# Shaping a minibinder against a Streptomyces CopG-domain protein

The target is a ribbon-helix-helix CopG domain-containing protein from Streptomyces. Its binding site spans helices and loops, mixing hydrophobic side chains with charged ones.

Target sequence: MTAEFHMKLDEGMLGYFREIADEMAGRFGISRAEAVARVSERYGGTEISPYPDLMCHELPEFWAYGLYYYPDDAGRLPTGDADAGVDLARLRIRPRPPEDSPVWTLRGDLRGGGEA

Starting minibinder, 79 residues: MMKVKVRLDRELQIVHLSVEVNGKRYNFMMRAEIRTERRVREDAEAIMEMIKERDPSVNAKEVFERVLEELRRFVEENQ

Folding the sequences together gives this model.
Amino acid sequence: MTAEFHMKLDEGMLGYFREIADEMAGRFGISRAEAVARVSERYGGTEISPYPDLMCHELPEFWAYGLYYYPDDAGRLPTGDADAGVDLARLRIRPRPPEDSPVWTLRGDLRGGGEA
Amino acid sequence: MMKVKVRLDRELQIVHLSVEVNGKRYNFMMRAEIRTERRVREDAEAIMEMIKERDPSVNAKEVFERVLEELRRFVEENQ
Repeated sequence: MTAEFHMKLDEGMLGYFREIADEMAGRFGISRAEAVARVSERYGGTEISPYPDLMCHELPEFWAYGLYYYPDDAGRLPTGDADAGVDLARLRIRPRPPEDSPVWTLRGDLRGGGEA
Repeated sequence: MMKVKVRLDRELQIVHLSVEVNGKRYNFMMRAEIRTERRVREDAEAIMEMIKERDPSVNAKEVFERVLEELRRFVEENQ
């Protein structure tokens, strides 16, 4: 497996998804390998339009929030706007992809494997 | 003949919109969120511009109006 993400992406969209992964890593304190795995876990097999897809009209953190958190009970996620109605401390974090999942396409240093 | 379809993927929290016009199909992905009339109009305008840029022969006004109509229907059905 040599593809970084599990979607067919042209060069422009590859760059955009890399920005999303970088935003996840920096914002949520996870490795880039984990961020890439999370992107592929959620979007794998999805048909992505040639660059620029409408999704590119959003800043990468817009998509990063949805890939990391479940929406709240009202279906809300942070949008990057000042939205006092969304409390990050109360949002549930989506589970880390299983270590044996094929979505782990980057060689992160996965010391010891999963913790219980 | 122009076909516009909107589909919610609840597992992914994604809205997929497709426009088929002049024998070409265009797909767009948007995050599922509470959609206001302002955002619906902005998305319809952006979609119209993106399609017009790829195919200048389309009737841009018709694209905008048909996408806007389908997005409004989607919002109403998912309230």

At the start, the binder's third strand meets target Y43, L54, M55 and F62, with further contacts from its second strand, first helix and loops. Every structure and binding effect described here is predicted by computation, and none is measured. Each mutant is made from, and compared with, the best design so far, called the template.

## F28V+R31V

Problem: In the binder's third strand, F28 rests on target L54, and R31 on target F62 and T79. Where does F28V+R31V stand relative to the template?

Solution: Behind it in predicted binding, so the template stays. No reliable bound structure emerges. Valine may be too short to replace the ring against target L54, but neither substitution is tested alone.

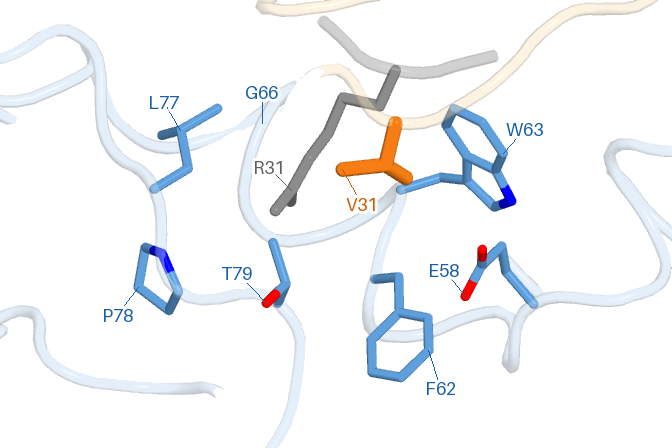
R31V near target F62, W63 and T79, with the old side chain gray, the new one orange and target residues blue. These views use one predicted model apiece and draw its polar contacts as dashes; only those that persist from model to model count as bonds in the text.

## M29L+M50N

Problem: Binder M29, in the third strand, touches target Y43 and M55 and forms a backbone hydrogen bond to D53. Binder M50, in the first helix, lies against target D53 and L54. What does M29L+M50N do to binding?

Solution: Predicted binding holds steady, and the template is unchanged. Leucine keeps the packing without the hydrogen bond, while asparagine only grazes target S49, P50 and P52. New contacts, including a salt bridge from binder E11 to target R42, may compensate.

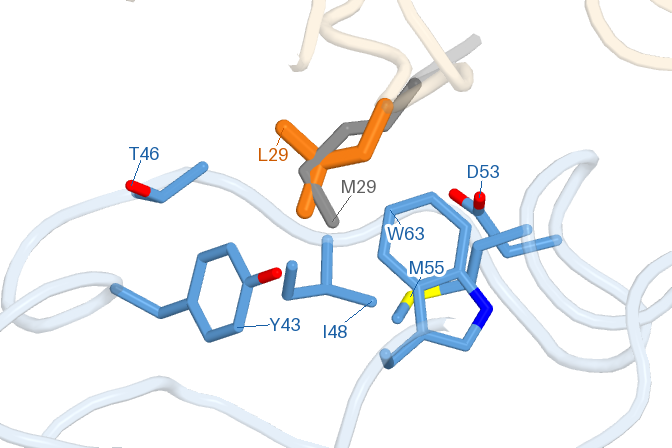
M29L among target Y43, D53 and M55.

## N27R+M50K

Problem: Binder N27, in the third strand, hydrogen-bonds to target E47 and, through its backbone, to S49. Binder M50 contacts target D53 and L54. Does N27R+M50K bind more tightly or more loosely than the template?

Solution: More loosely, by prediction, and it is set aside. Positive charges might seem suited to target E47 and D53, but without a trustworthy model of the complex, the cause remains open.

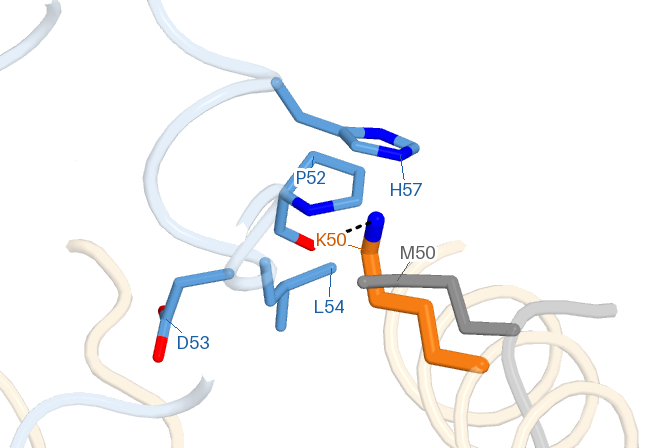
M50K beside target P52, D53, L54 and H57.

## R31G+E33D

Problem: Binder R31 leans on target F62 and T79, which binder loop residue E33 only brushes. How does binding shift, if at all, with R31G+E33D?

Solution: No notable shift is predicted, so the template stays. Glycine hardly reaches target F62 and W63. Aspartate meets target G80 and hydrogen-bonds to the D81 backbone, though close to that residue's negative charge. The gains and losses plausibly cancel.

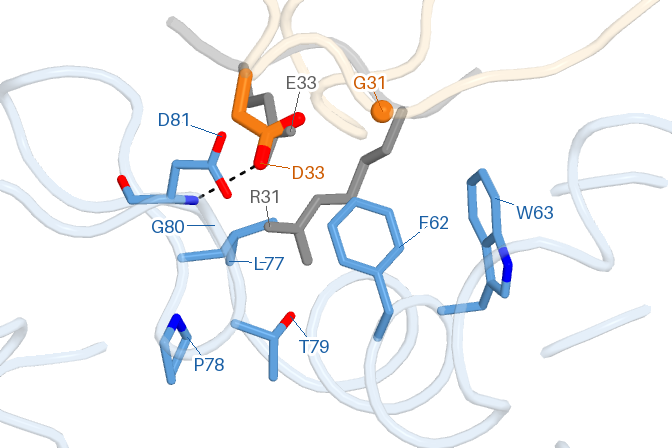
R31G+E33D near target F62, W63, G80 and D81.

## L12F+E33Q

Problem: In the binder's loops, L12 sits against target R42, and E33 skims target F62 and T79. Does L12F+E33Q lose or gain affinity?

Solution: It gains predicted affinity and becomes the template. Phenylalanine reaches target L67 and R94 as well as R42. Glutamine lies against target R76 and hydrogen-bonds to the L77 backbone. Binder D9 and H16 also form polar contacts with target R42. The broader ring and the neutral amide may both contribute.

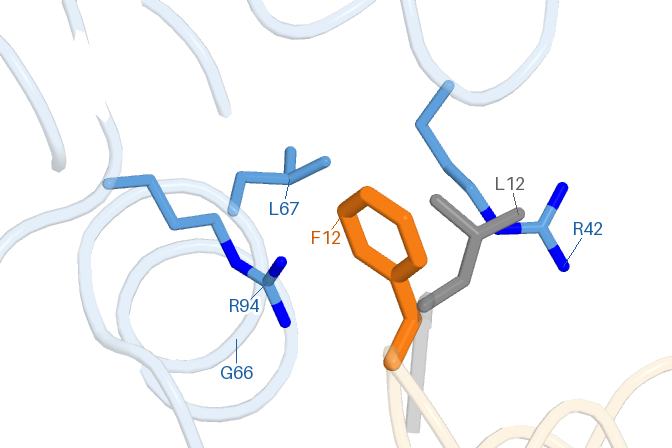
L12F near target R42, L67 and R94, with the old binder laid onto the new pose.

## E11D+I14V

Problem: Binder loop residue E11 holds target R94 through a salt bridge and a backbone hydrogen bond. Binder I14, in the second strand, touches target Y43. Where does E11D+I14V stand against the template?

Solution: Ahead in predicted binding, and both substitutions carry forward. Aspartate keeps the links to target R94, valine contacts target W63 instead of Y43, and binder R31 gains a salt bridge to target D81. The shorter side chains may let the binder settle more comfortably.

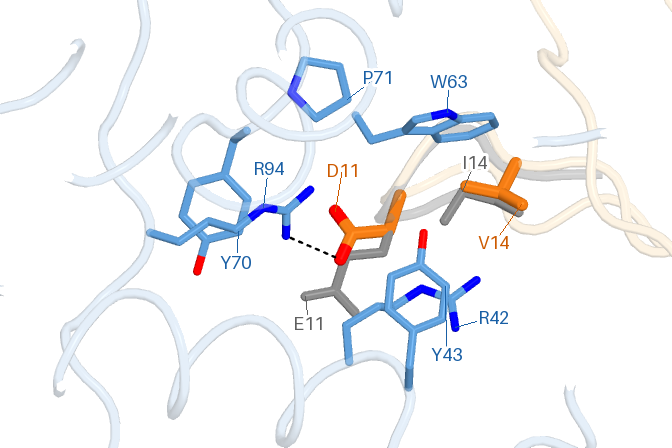
E11D+I14V with target Y43, W63 and R94.

## M29L

Problem: Binder M29 nestles against target Y43 and M55, with backbone hydrogen bonds to D53 and M55. What does M29L alone do to binding?

Solution: It strengthens predicted binding and joins the template. Leucine makes the same contacts, so these do not explain the gain. One possibility is that its shape suits the space better than methionine's.

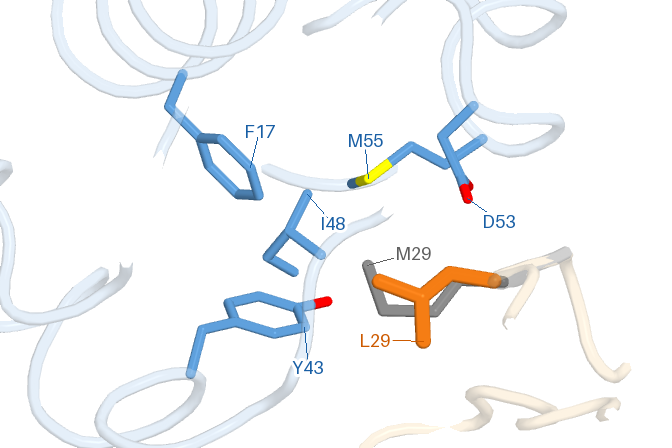
M29L surrounded by target F17, Y43, I48, D53 and M55.

## L29Q+R54Q

Problem: Binder L29 packs against target Y43 and M55 and makes backbone bonds to D53 and M55. Binder R54, in the first helix, rests on target P50. Is L29Q+R54Q a tighter or looser binder?

Solution: Neither; it is expected to bind about as well, and the template stays. Binder Q29 keeps only the contact with target Y43, while binder Q54 finds no lasting partner. Bonds to target E47 disappear, and binder Q13 gains one to the target G75 backbone. These changes do not readily explain the even result.

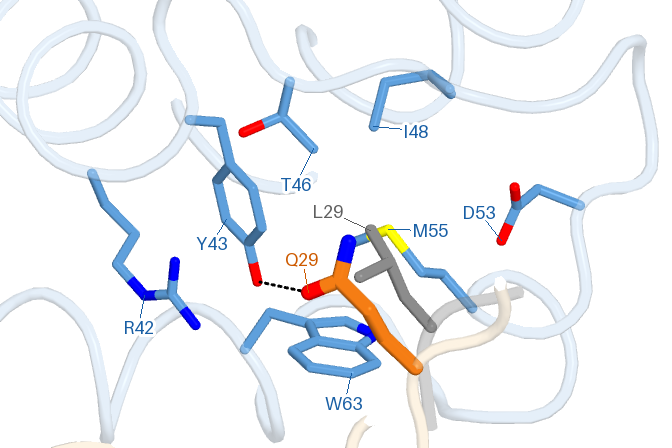
L29Q near target Y43, D53 and M55.

## R54Q

Problem: Binder R54 still lies against target P50. How does binding shift with R54Q alone?

Solution: Downward in the prediction, so the mutant is dropped. The shorter glutamine scarcely reaches the proline, and binder R31 and Q33 lose their bonds to target D81 and L77, respectively. Arginine's reach may steady the interface, and the result suggests that L29Q offsets this cost in the preceding mutant.

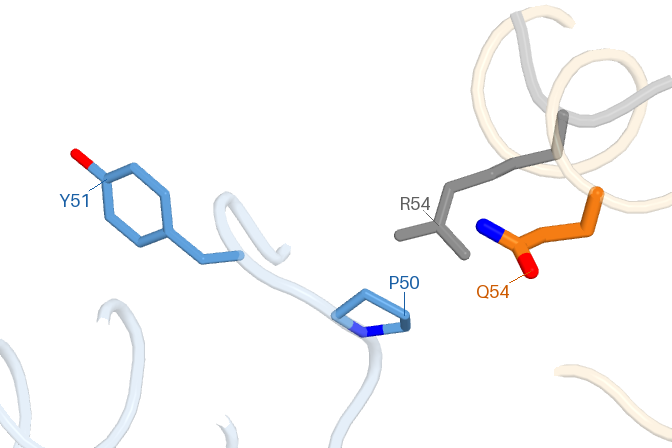
R54Q beside target P50 and Y51.

## H16E+L29Q

Problem: Binder H16, in the second strand, hydrogen-bonds to target R42, while binder L29 engages target Y43, D53 and M55. Does H16E+L29Q lose or gain affinity?

Solution: It gains computed affinity and becomes the template. Glutamate forms a salt bridge with target R42. Glutamine stays against target Y43 and M55, although the backbone bonds lapse. Charge pairing is a plausible benefit, but glutamine may also help, as the R54Q comparison suggests.

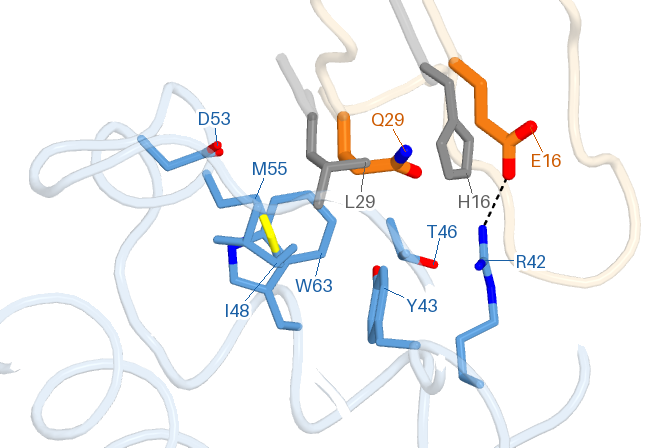
H16E+L29Q facing target R42, Y43 and M55.

## A46L

Problem: Binder A46, in the first helix, makes only glancing contact with target L54 and H57. Where does A46L stand relative to the template?

Solution: Far behind in predicted binding, so alanine stays. Leucine does press against target L54 and H57, yet the added contact brings no advantage. Its bulk may crowd a spot where the helix needs to lie close.

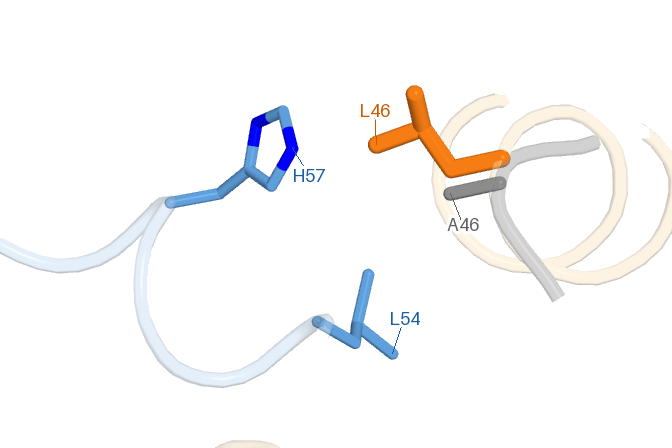
A46L next to target L54 and H57.

## D9S+M30Q

Problem: Binder D9, in the first strand, forms a salt bridge with target R42. Binder M30, in the third, covers target L54. What does D9S+M30Q do to binding?

Solution: It greatly weakens predicted binding and is discarded. The model gives no dependable placement for the binder. Serine removes a charge and glutamine makes a hydrophobic contact polar, so either could be responsible.

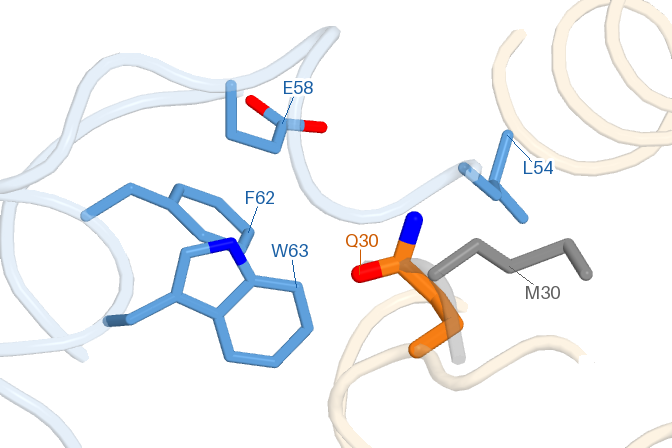
M30Q near target L54, E58, F62 and W63.

## V14M+E16D

Problem: On the binder's second strand, V14 touches target W63 and E16 pairs with target R42. Does V14M+E16D bind more tightly or more loosely?

Solution: Much more loosely, as modelled, and the template stays. Methionine spreads across target R42, Y43, W63, G66 and L67, and aspartate keeps the salt bridge. However, binder Q13 leaves target G75 and L77, and binder R31 loses its bridge to target E58. The longer methionine may displace its neighbours, though aspartate could share the blame.

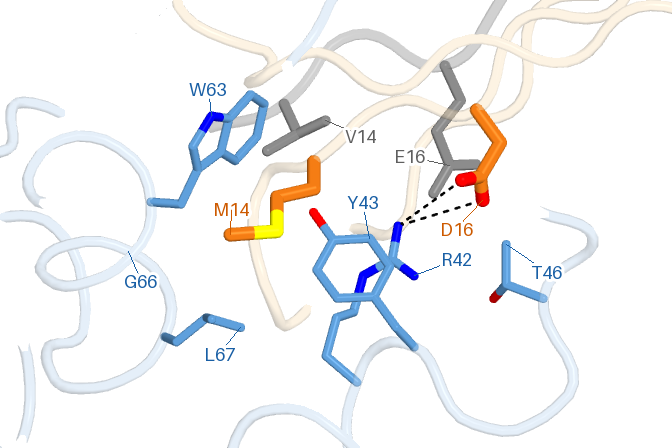
V14M+E16D among target R42, Y43, W63 and L67.

## R25N+Q33W

Problem: Binder R25, in the third strand, just brushes target E47. Binder Q33 fits against target R76, L77 and T79 and hydrogen-bonds to the L77 backbone. How does binding shift with R25N+Q33W?

Solution: Predicted binding falls sharply, and neither substitution is kept. Asparagine remains marginal at target E47, while tryptophan makes no stable target contact. Losing glutamine's hold on the target loop is the likelier cause, although it is not isolated.

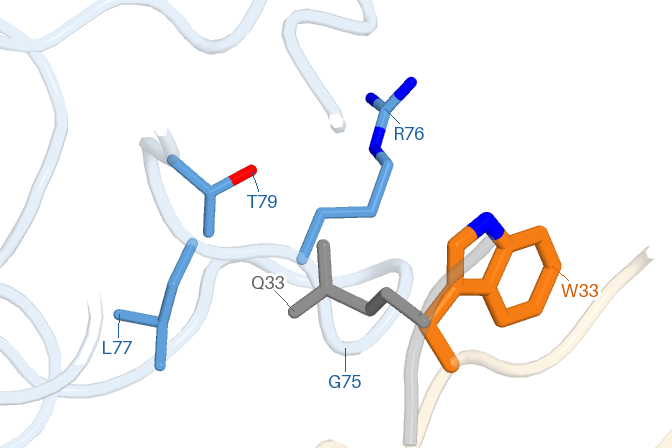
Q33W beside target G75, R76, L77 and T79.

## V14S+N27M

Problem: Binder V14 rests on target W63, and binder N27 hydrogen-bonds to target E47. Does V14S+N27M lose or gain affinity?

Solution: It loses a great deal of predicted affinity, leaving the template in place. Serine trades hydrophobic packing for a hydrogen bond to target R42. Methionine lies against target E47 without bonding to it and makes a backbone bond to S49. Links to target R76, L77 and D81 are lost, suggesting that these polarity changes disturb the wider fit.

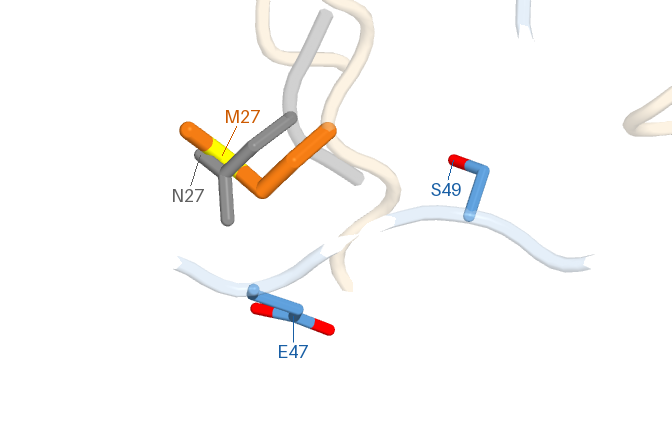
N27M near target E47 and S49.

## F28Y+M48A

Problem: Binder F28 sits on target L54, while binder M48, in the first helix, has no consistent target contact. Where does F28Y+M48A stand against the template?

Solution: Ahead in predicted binding, making it the new template. Tyrosine keeps a ring against target L54, and alanine remains out of contact. The contacts do not explain the gain, which might come from the added hydroxyl or from altered packing within the binder.

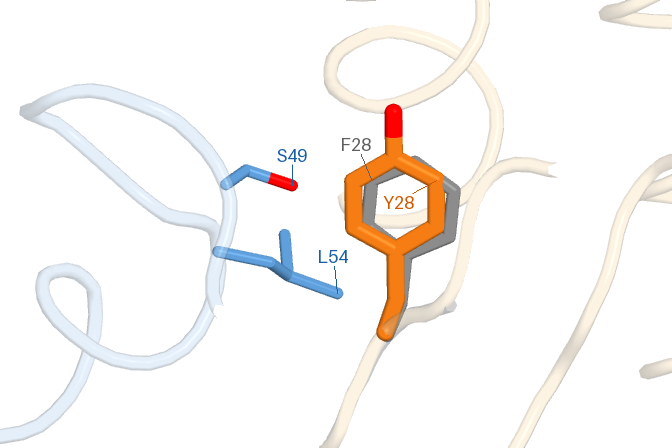
F28Y beside target S49 and L54.

## D9K+R31L

Problem: Binder D9 pairs with target R42. Binder R31 forms salt bridges with target E58 and D81 and leans on F62. What does D9K+R31L do to binding?

Solution: It severely weakens predicted binding and is not carried forward. Lysine finds no steady partner, and leucine touches target E58, W63 and T79 but cannot pair charges. Binder F12 also slips off target R42 and L67. Lost salt bridges and repulsion between lysine and target R42 are plausible causes.

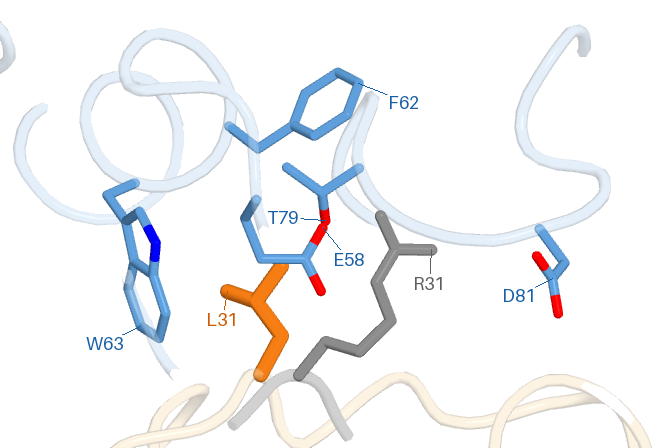
R31L among target E58, F62, W63, T79 and D81.

## Q13V+A46L

Problem: Binder Q13, in the second strand, lies along target P71, G75 and L77. Binder A46 grazes target L54 and H57. Does Q13V+A46L bind more tightly or more loosely?

Solution: Far more loosely in the prediction, so the template stays. Valine keeps target P71 and L77 but misses G75, leucine meets target L54, and binder Q33 loses its packing on target R76 and L77. A46L alone is already very costly, so the effect of Q13V remains uncertain.

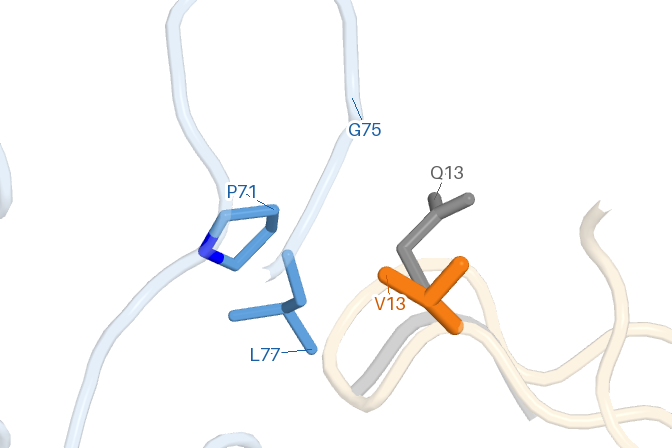
Q13V near target P71, G75 and L77.

## The resulting design

The best design carries E11D+L12F+I14V+H16E+F28Y+M29Q+E33Q+M48A. It is predicted to bind far better than the starting binder, and its interface is modelled with confidence.

Final sequence: MMKVKVRLDRDFQVVELSVEVNGKRYNYQMRAQIRTERRVREDAEAIAEMIKERDPSVNAKEVFERVLEELRRFVEENQ

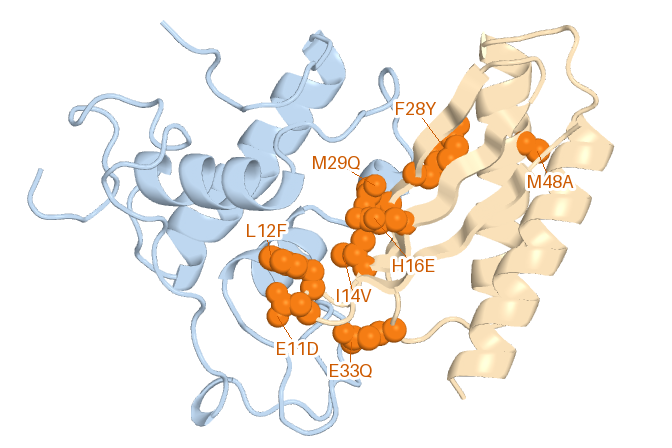
The whole final complex, with the target pale blue, the binder pale orange and side chains that differ from the start as orange spheres.

## What does this target want from a binder?

The predictions favor acidic binder residues facing the target's arginines: D9 and E16 for target R42, and D11 for target R94. The ring of binder F12 lies against those arginines and target L67. Elsewhere the charges reverse, with binder R31 and R39 pairing with target E58 and D81.

Around target L54, they favor an aromatic residue at binder position 28, supported by hydrophobic M30, I47 and M50. Compact valine at position 14 suits target W63. Binder amides serve much of the remaining surface: N27 bonds to target E47, Q29 meets target Y43 and M55, and Q13 and Q33 hold the loop around target L77.

The clearest things to avoid, each tested alone, are leucine in place of binder A46 and glutamine in place of binder R54. Paired substitutions also argue, less directly, against removing the acid at position 9, placing methionine or serine at 14, or placing tryptophan at 33. Extra contact from a larger side chain does not by itself improve predicted binding.